# Nanobody mutations at the interface with a Bacteroides acyl carrier protein

The starting design, a nanobody, had no reliably predicted placement on its target, an acyl carrier protein from Bacteroides. All structures and effects on binding reported here came from computation, not experiment.

Target sequence: MERTEVLSKIQEILADAIDNEDLVLSETSSPSSVDDWDSLVHFNMIMELQSEYGVRFGTAEIQGWCCVGDIITSIIAKV

Starting nanobody: QVQLQESGGGLVQAGGSLRLSCAASGTIFSTDPMGWYRQAPGKERELVAGILGGDFTAYADSVKGRFTISRDNAKNTVYLQMNSLKPEDTAVYYCAVNVNVRGSYRRFRIYWGQGTQVTVSS

Computed backbone of the complex, before any changes:
Amino acid sequence: MERTEVLSKIQEILADAIDNEDLVLSETSSPSSVDDWDSLVHFNMIMELQSEYGVRFGTAEIQGWCCVGDIITSIIAKV
Amino acid sequence: QVQLQESGGGLVQAGGSLRLSCAASGTIFSTDPMGWYRQAPGKERELVAGILGGDFTAYADSVKGRFTISRDNAKNTVYLQMNSLKPEDTAVYYCAVNVNVRGSYRRFRIYWGQGTQVTVSS
């Protein structure tokens, strides 16, 4: 599974959740650098990623993410 | 199979409080994401509050500071404490949980309750 494929999926989910079809993410993107990425959007993103990839994230793992790159790493490590 | 039963809805005057409960039957783990959604007439169902694991909580901006989600894993129950209620909070409130299908970590399913009506009068 390629990091760019996972990045594209995260981008799709967030773009839909914040209603911004022009959203472009990088591995350094974070809730603090992306407008409208609030805690509710973050919760929805986590639920959708768990469903999409069939994975479960732990609480400490979620709290330790600083950016999209960390989320990608978490997904790839579990699939 | 998981079944969810909401309770605690009703009619309340603006500024009042209600506590919603969602009792789950079946196997639910403390790490299963749970949430409260609401649907007002003519609107899409929206996530109001969510809880992941033990302590990660999330709220819609419209309810922050007024609503509190909490979870009692011993009772398989999630709660939504709703304070300072406004007429705009009038909706059917649904509990939801995302659990493993037959204990498989890689397969998740969202289960929904039947809903409980909350009506806030001015």
């Amino acid at each position: 599974m390629e990091r760019t494929e996972v990045l594209s999926k995260i981008q799709e989910i967030l773009a839909d959740a914040i209603d911004n079809e022009d959203l472009v993410l990088s591995e350094t993107s974070s809730p603090s650098s992306v407008d409208d990425w609030d805690s509710l959007v973050h919760f929805n993103m986590i639920m959708e990623l768990q469903s999409e990839y069939g994975v479960r994230f732990g609480t400490a793992e979620i709290q330790g993410w600083c950016c999209v790159g960390d989320i990608i790493t978490s997904i790839i490590a579990k699939v | 199979q998981v079944q969810l039963q909401e309770s605690g809805g009703g009619l309340v005057q603006a500024g009042g409080s209600l506590r919603l409960s969602c009792a789950a039957s079946g196997t639910i783990f403390s790490t299963d994401p749970m949430g409260w959604y609401r649907q007002a007439p003519g609107k899409e169902r929206e996530l109001v509050a969510g809880i992941l694991g033990g302590d990660f909580t999330a709220y819609a901006d419209s309810v922050k500071g007024r609503f509190t989600i909490s979870r009692d894993n011993a009772k398989n129950t999630v709660y939504l404490q709703m304070n300072s209620l406004k007429p705009e909070d009038t909706a059917v409130y649904y509990c939801a949980v995302n659990v493993n299908v037959r204990g498989s970590y890689r397969r998740f399913r969202i289960y929904w309750g039947q809903g409980t009506q909350v009506t806030v009068s001015s």

Numbering is sequential along each chain and follows no antibody scheme. Residues belong to the nanobody unless assigned to the target. Each candidate was compared with its parent sequence, the best design up to that point.

## CDR2 and the start of CDR3

Judged against the parent sequence, p.Gly54Asp conferred essentially no change in predicted binding. The new CDR2 aspartate found no consistent partner on the target and was not kept.

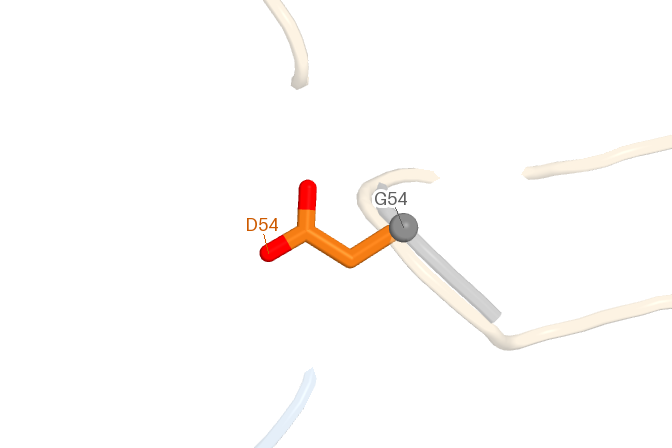
The p.Gly54Asp site, with the old residue gray and the new orange; target residues, blue in close-ups, are too distant to appear. Each close-up shows one of several predicted models, with close polar atoms joined by dashes; the text follows the consensus of the predictions, so the two can differ.

The p.Asn98Ile change in CDR3 hurt predicted binding. It replaced a polar amide with a branched hydrocarbon, but neither complex was defined well enough to explain the loss.

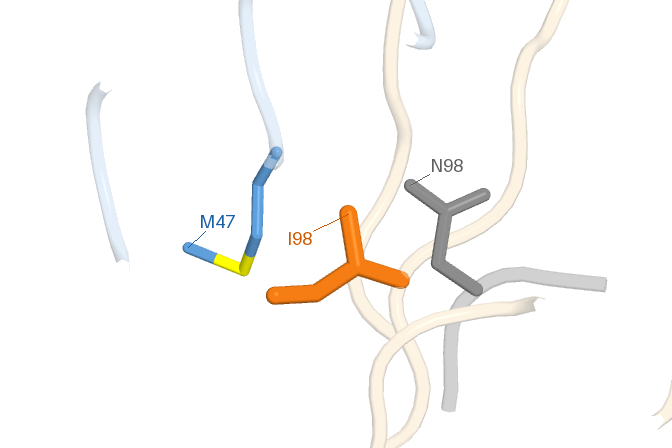
The p.Asn98Ile site beside target Met47.

The p.Gly53Glu candidate was predicted to bind about as strongly as the parent sequence. Adding an acidic side chain to this CDR2 position left the placement uncertain, and glycine stayed.

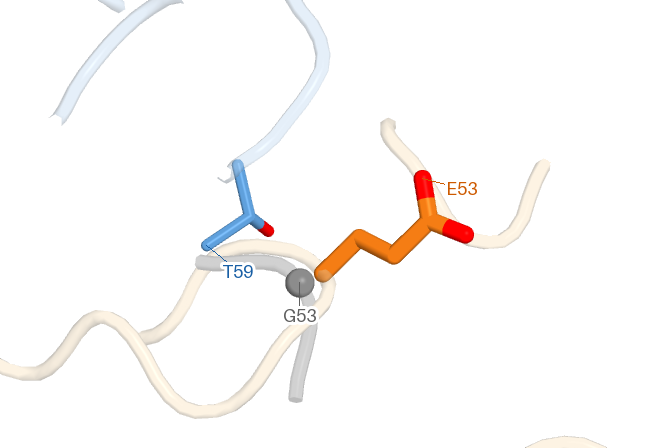
The p.Gly53Glu site beside target Thr59.

Of the parent sequence and the p.Tyr59Val candidate, the better predicted binder was the candidate. The nanobody now adopted a defined position, with the smaller CDR2 side chain grazing target Ser39 and Leu40. Such light contact did not explain the gain. Val59 was carried forward.

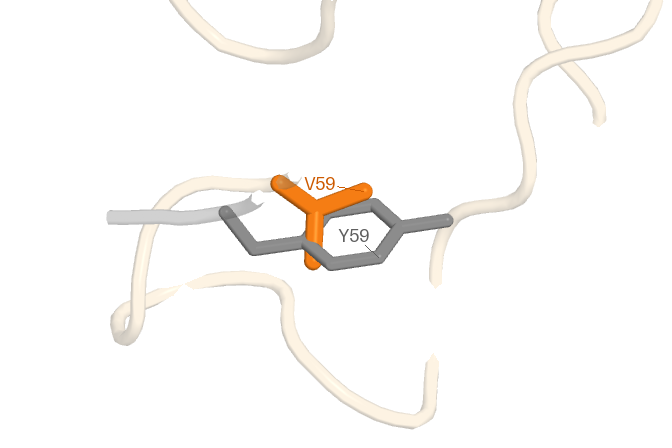
The p.Tyr59Val site, with no target residue near enough to draw.

## The CDR2 and CDR3 contact patches

With p.Phe56Asn and p.Phe108Ile together, the complex was predicted to form far less readily. In the parent sequence, CDR2 Phe56 lay against target Phe43, Ile46, Thr59 and Ile62, a largely hydrophobic helical patch, and made a backbone hydrogen bond to target Thr59. CDR3 Phe108 rested on target Gly54 and Arg56. The candidate had no reliable placement, perhaps through lost aromatic packing, although the two effects could not be separated.

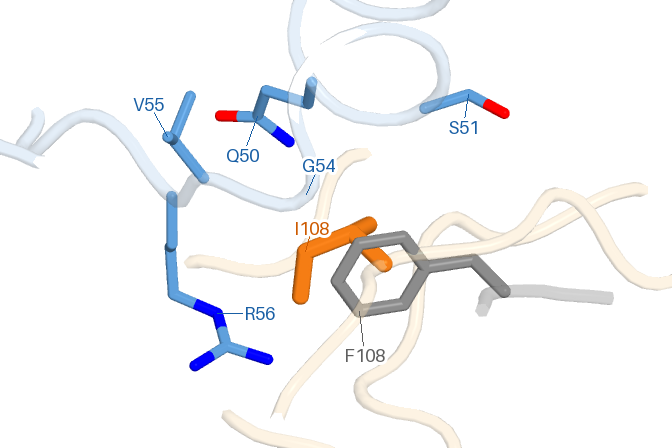
The p.Phe108Ile site with target Gln50, Ser51, Gly54 and Arg56.

Relative to the parent sequence, p.Gly50Met with p.Arg106Gln conferred greatly diminished predicted binding. CDR2 Gly50 had brushed target Phe43, and CDR3 Arg106 had leaned on target Gly54. The mutated complex was poorly defined. Methionine may have crowded a space that suited glycine, but either mutation could have been responsible.

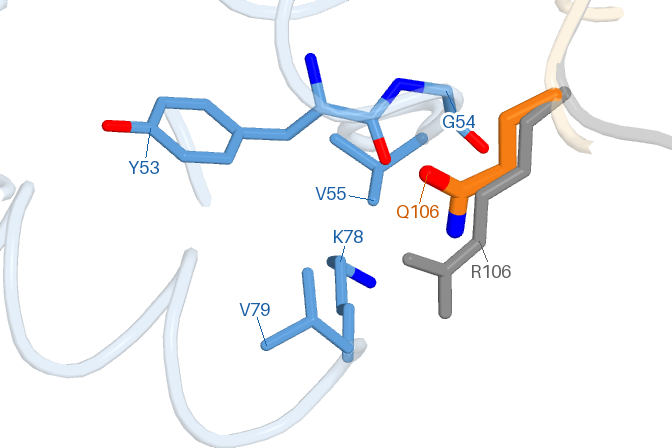
The p.Arg106Gln site, overlaid on the parent pose, with target Gly54, Lys78 and Val79.

The p.Phe108Trp change severely hurt predicted binding. Phenylalanine had fitted against target Gly54 and Arg56, whereas the tryptophan candidate had no dependable orientation, suggesting that the larger ring was hard to accommodate.

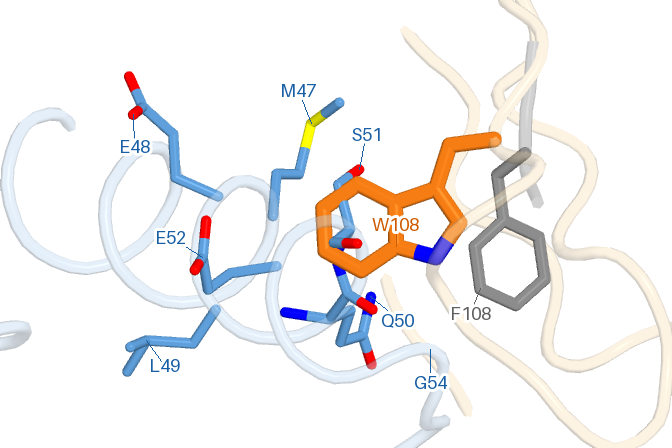
The p.Phe108Trp site, overlaid on the parent pose, with target Gln50, Ser51 and Gly54.

The candidate combining p.Gly50Ile and p.Arg106Asn was expected to bind less strongly. The earlier contacts with target Phe43 and Gly54 again gave way to an uncertain placement. Both pairs tested here added bulk at position 50 and removed the charge at 106, so the cause remained ambiguous.

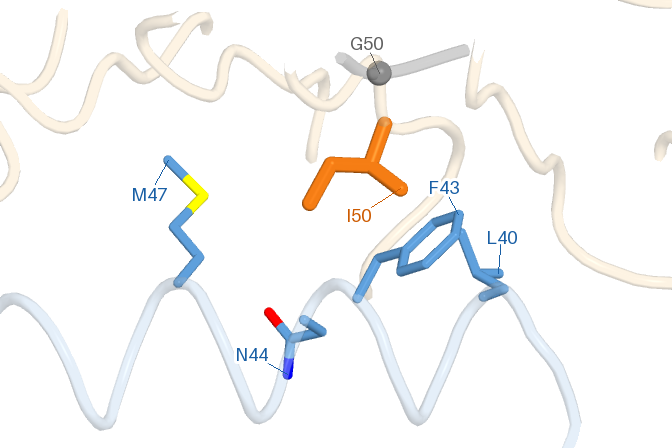
The p.Gly50Ile site with target Leu40, Phe43, Asn44 and Met47.

Between the parent sequence and the p.Ile110Ser candidate, the better modelled binder was the candidate. Neither residue at this CDR3 position consistently touched the target, but nearby Phe108 gained packing against target Gln50. The small polar serine may therefore have acted indirectly, through the shape of the loop. Ser110 joined Val59 in the parent sequence.

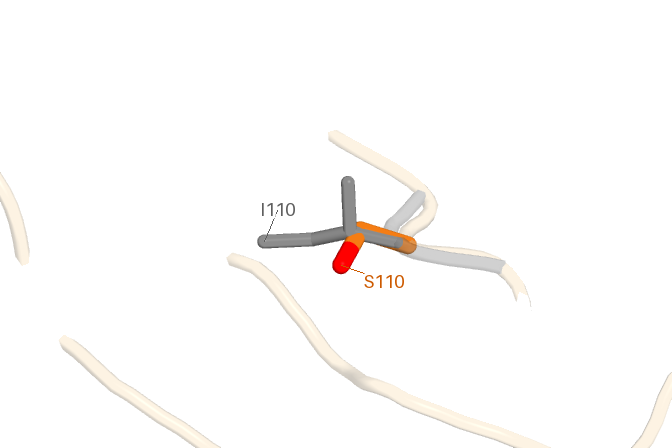
The p.Ile110Ser site, with no target residue near enough to draw.

Upon p.Phe56Leu, the complex was predicted to form much less readily. Phenylalanine had spanned target His42, Phe43, Ile46, Thr59 and Ile62, of which leucine reached only Ile62. The backbone hydrogen bonds linking positions 53, 55 and 56 to target Thr59 disappeared, as did Leu52 packing against target Ile46. Hydrophobicity alone seemed insufficient: the broad, flat ring probably also held CDR2 in position for hydrogen bonding.

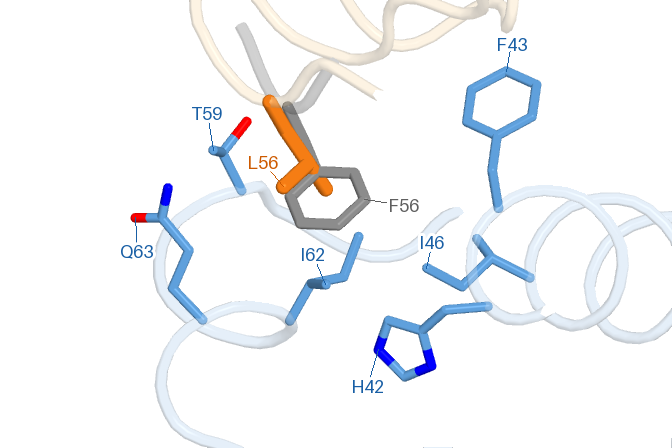
The p.Phe56Leu site with target Phe43, Ile46, Thr59 and Ile62.

## CDR1 and CDR3 around target Arg56

Judged against the parent sequence, p.Arg106Gly with p.Phe108Trp conferred much weaker predicted binding. Arg106 had contacted target Gly54 and Val79 and hydrogen-bonded to the backbone of target Lys78, while glycine only skimmed target Ser51. Trp108 kept contact with target Gln50 and Arg56, exchanged target Gly54 for Ser51, and hydrogen-bonded to the target Gln50 backbone. Elsewhere, Phe29 replaced Pro33 against target Arg56, and Gly53 and Asp55 lost backbone hydrogen bonds to target Thr59, suggesting a disturbance that reached CDR2.

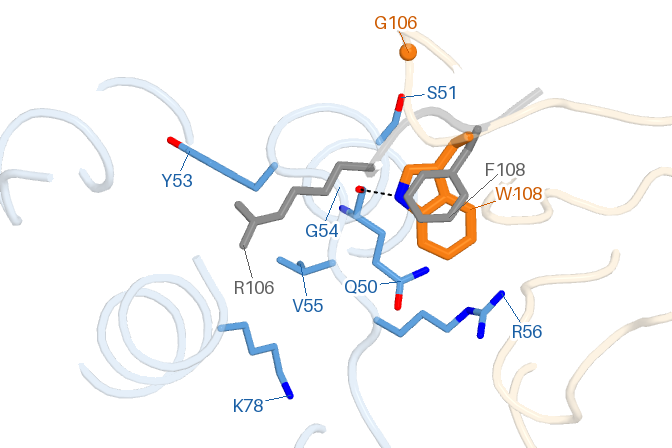
The p.Arg106Gly and p.Phe108Trp sites with target Gln50, Ser51, Gly54, Arg56 and Lys78.

The p.Phe108Trp change alone, now in the Ser110 background, sharply reduced predicted binding. Tryptophan hydrogen-bonded to the target Gln50 backbone and lay against target Gln50 and Ser51, but gave up target Gly54 and Arg56. Phe29 again took over from Pro33 at target Arg56, and Phe56 lost both its packing and its hydrogen bond with target Thr59. The new local bond apparently could not offset these wider losses, even with Arg106 intact.

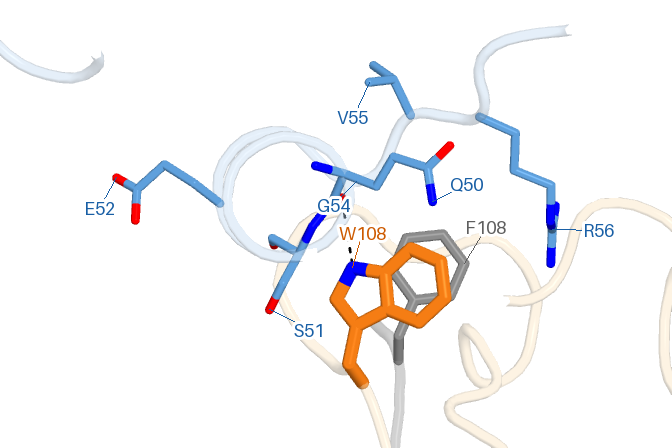
The p.Phe108Trp site with target Gln50, Ser51, Gly54 and Arg56.

The p.Asp32Ser candidate was predicted to bind far less strongly. CDR1 Asp32 had formed a salt bridge with target Arg56, which a short, neutral serine could not reproduce. The nanobody lost its defined placement, consistent with that charge pair serving as an anchor.

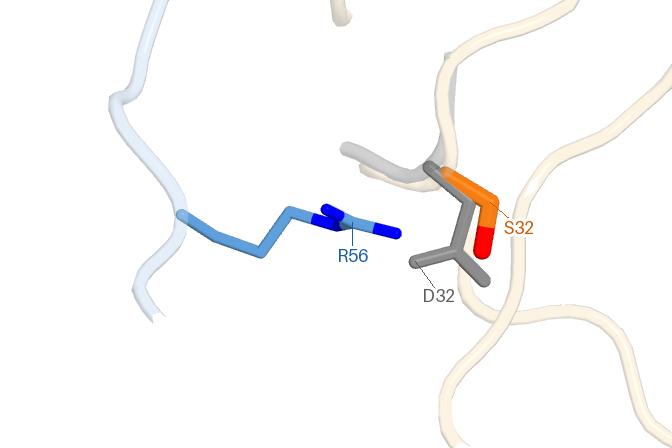
The p.Asp32Ser site, overlaid on the parent pose, with target Arg56.

Of the parent sequence and the candidate carrying p.Thr31Ile and p.Phe108Asp, the better predicted binder was the candidate. Thr31 had only grazed target Arg56 and Phe57, whereas Ile31 packed against that arginine. Position 108 traded aromatic contacts with target Gln50, Gly54 and Arg56 for a salt bridge to the arginine, plus packing and a backbone hydrogen bond with target Ser51. Phe56 gained contact with target Gln63, while Asn98 lost a hydrogen bond to target Arg56.

Arginine offers both a nonpolar stem and a positive tip, so isoleucine and aspartate plausibly complemented it, though neither could be credited alone. Both were carried forward.

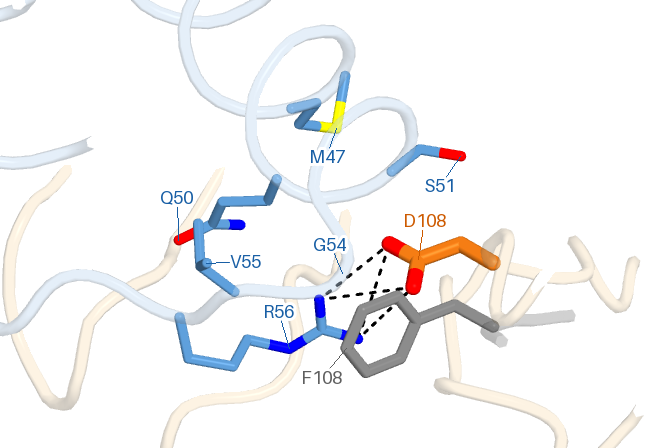
The p.Phe108Asp site with target Gln50, Ser51, Gly54 and Arg56.

Upon p.Asp108Trp, the modelled complex formed far less readily. Tryptophan contacted target Gln50, Ser51 and Arg56 and hydrogen-bonded to the target Gln50 backbone, but the salt bridge and the bond to target Ser51 were gone. Also lost were Pro33 packing and the Asn98 backbone hydrogen bond at target Arg56, and the Phe56 contact with target Gln63. Because tryptophan had also fared poorly against uncharged phenylalanine, its bulk probably mattered alongside the lost charge.

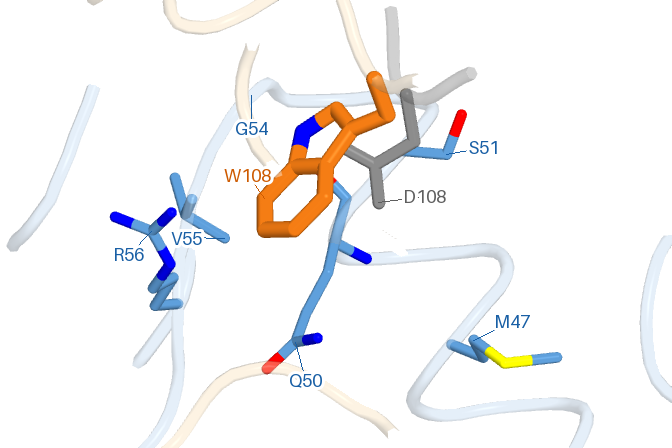
The p.Asp108Trp site with target Gln50, Ser51 and Arg56.

## The CDR2 edge near target Leu40

Compared with the parent sequence, the reversion p.Val59Tyr conferred diminished predicted binding. Both residues made only glancing contact with target Ser39 and Leu40, leaving the difference unexplained. Valine, now favored in two backgrounds, was retained.

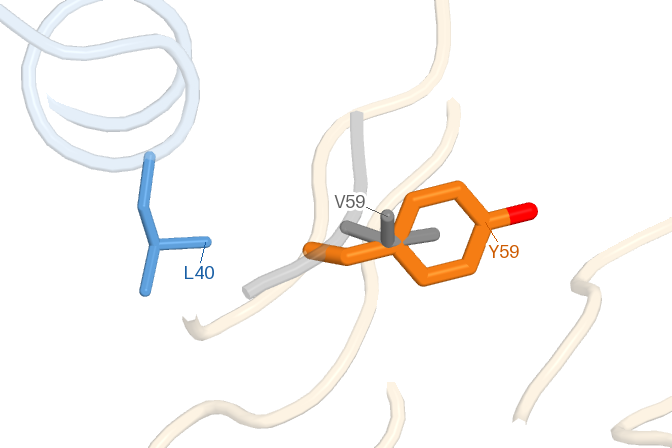
The p.Val59Tyr site beside target Leu40.

## The whole interface

The best design carried p.Thr31Ile, p.Tyr59Val, p.Phe108Asp and p.Ile110Ser. It was predicted to bind far better than the starting design, with a confidently modelled interface.

Final nanobody: QVQLQESGGGLVQAGGSLRLSCAASGTIFSIDPMGWYRQAPGKERELVAGILGGDFTAVADSVKGRFTISRDNAKNTVYLQMNSLKPEDTAVYYCAVNVNVRGSYRRDRSYWGQGTQVTVSS

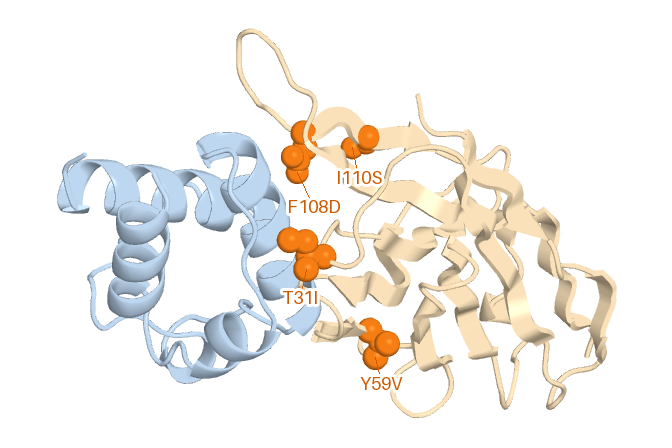
The final complex, with the target pale blue, the nanobody pale orange and side chains differing from the start as orange spheres.

The predictions favored a binder that engaged two regions of the target. On the hydrophobic helical face, they favored aromatic Phe56, accompanied by Leu52, Ala58 and framework Leu47 around target Phe43, and by backbone hydrogen bonds from Gly53, Asp55 and Phe56 to target Thr59. At the loop carrying target Arg56, they favored acidic side chains at 32 and 108 alongside nonpolar Ile31 and Pro33, although Ile31 and Asp108 were introduced only as a pair. Val59 and Ser110 were preferred despite little or no direct contact.

The predictions disfavored leucine at 56, tryptophan at 108, tyrosine at 59, serine in place of Asp32, and bulk at 50 combined with removal of Arg106. Isoleucine at 98 was also unfavorable in the starting background. Framework Asp61 remained near the like-charged target Asp38, a possible repulsion that went untested. Overall, the predictions favored side chains that complemented target Arg56 while leaving CDR2 seated on the helical face.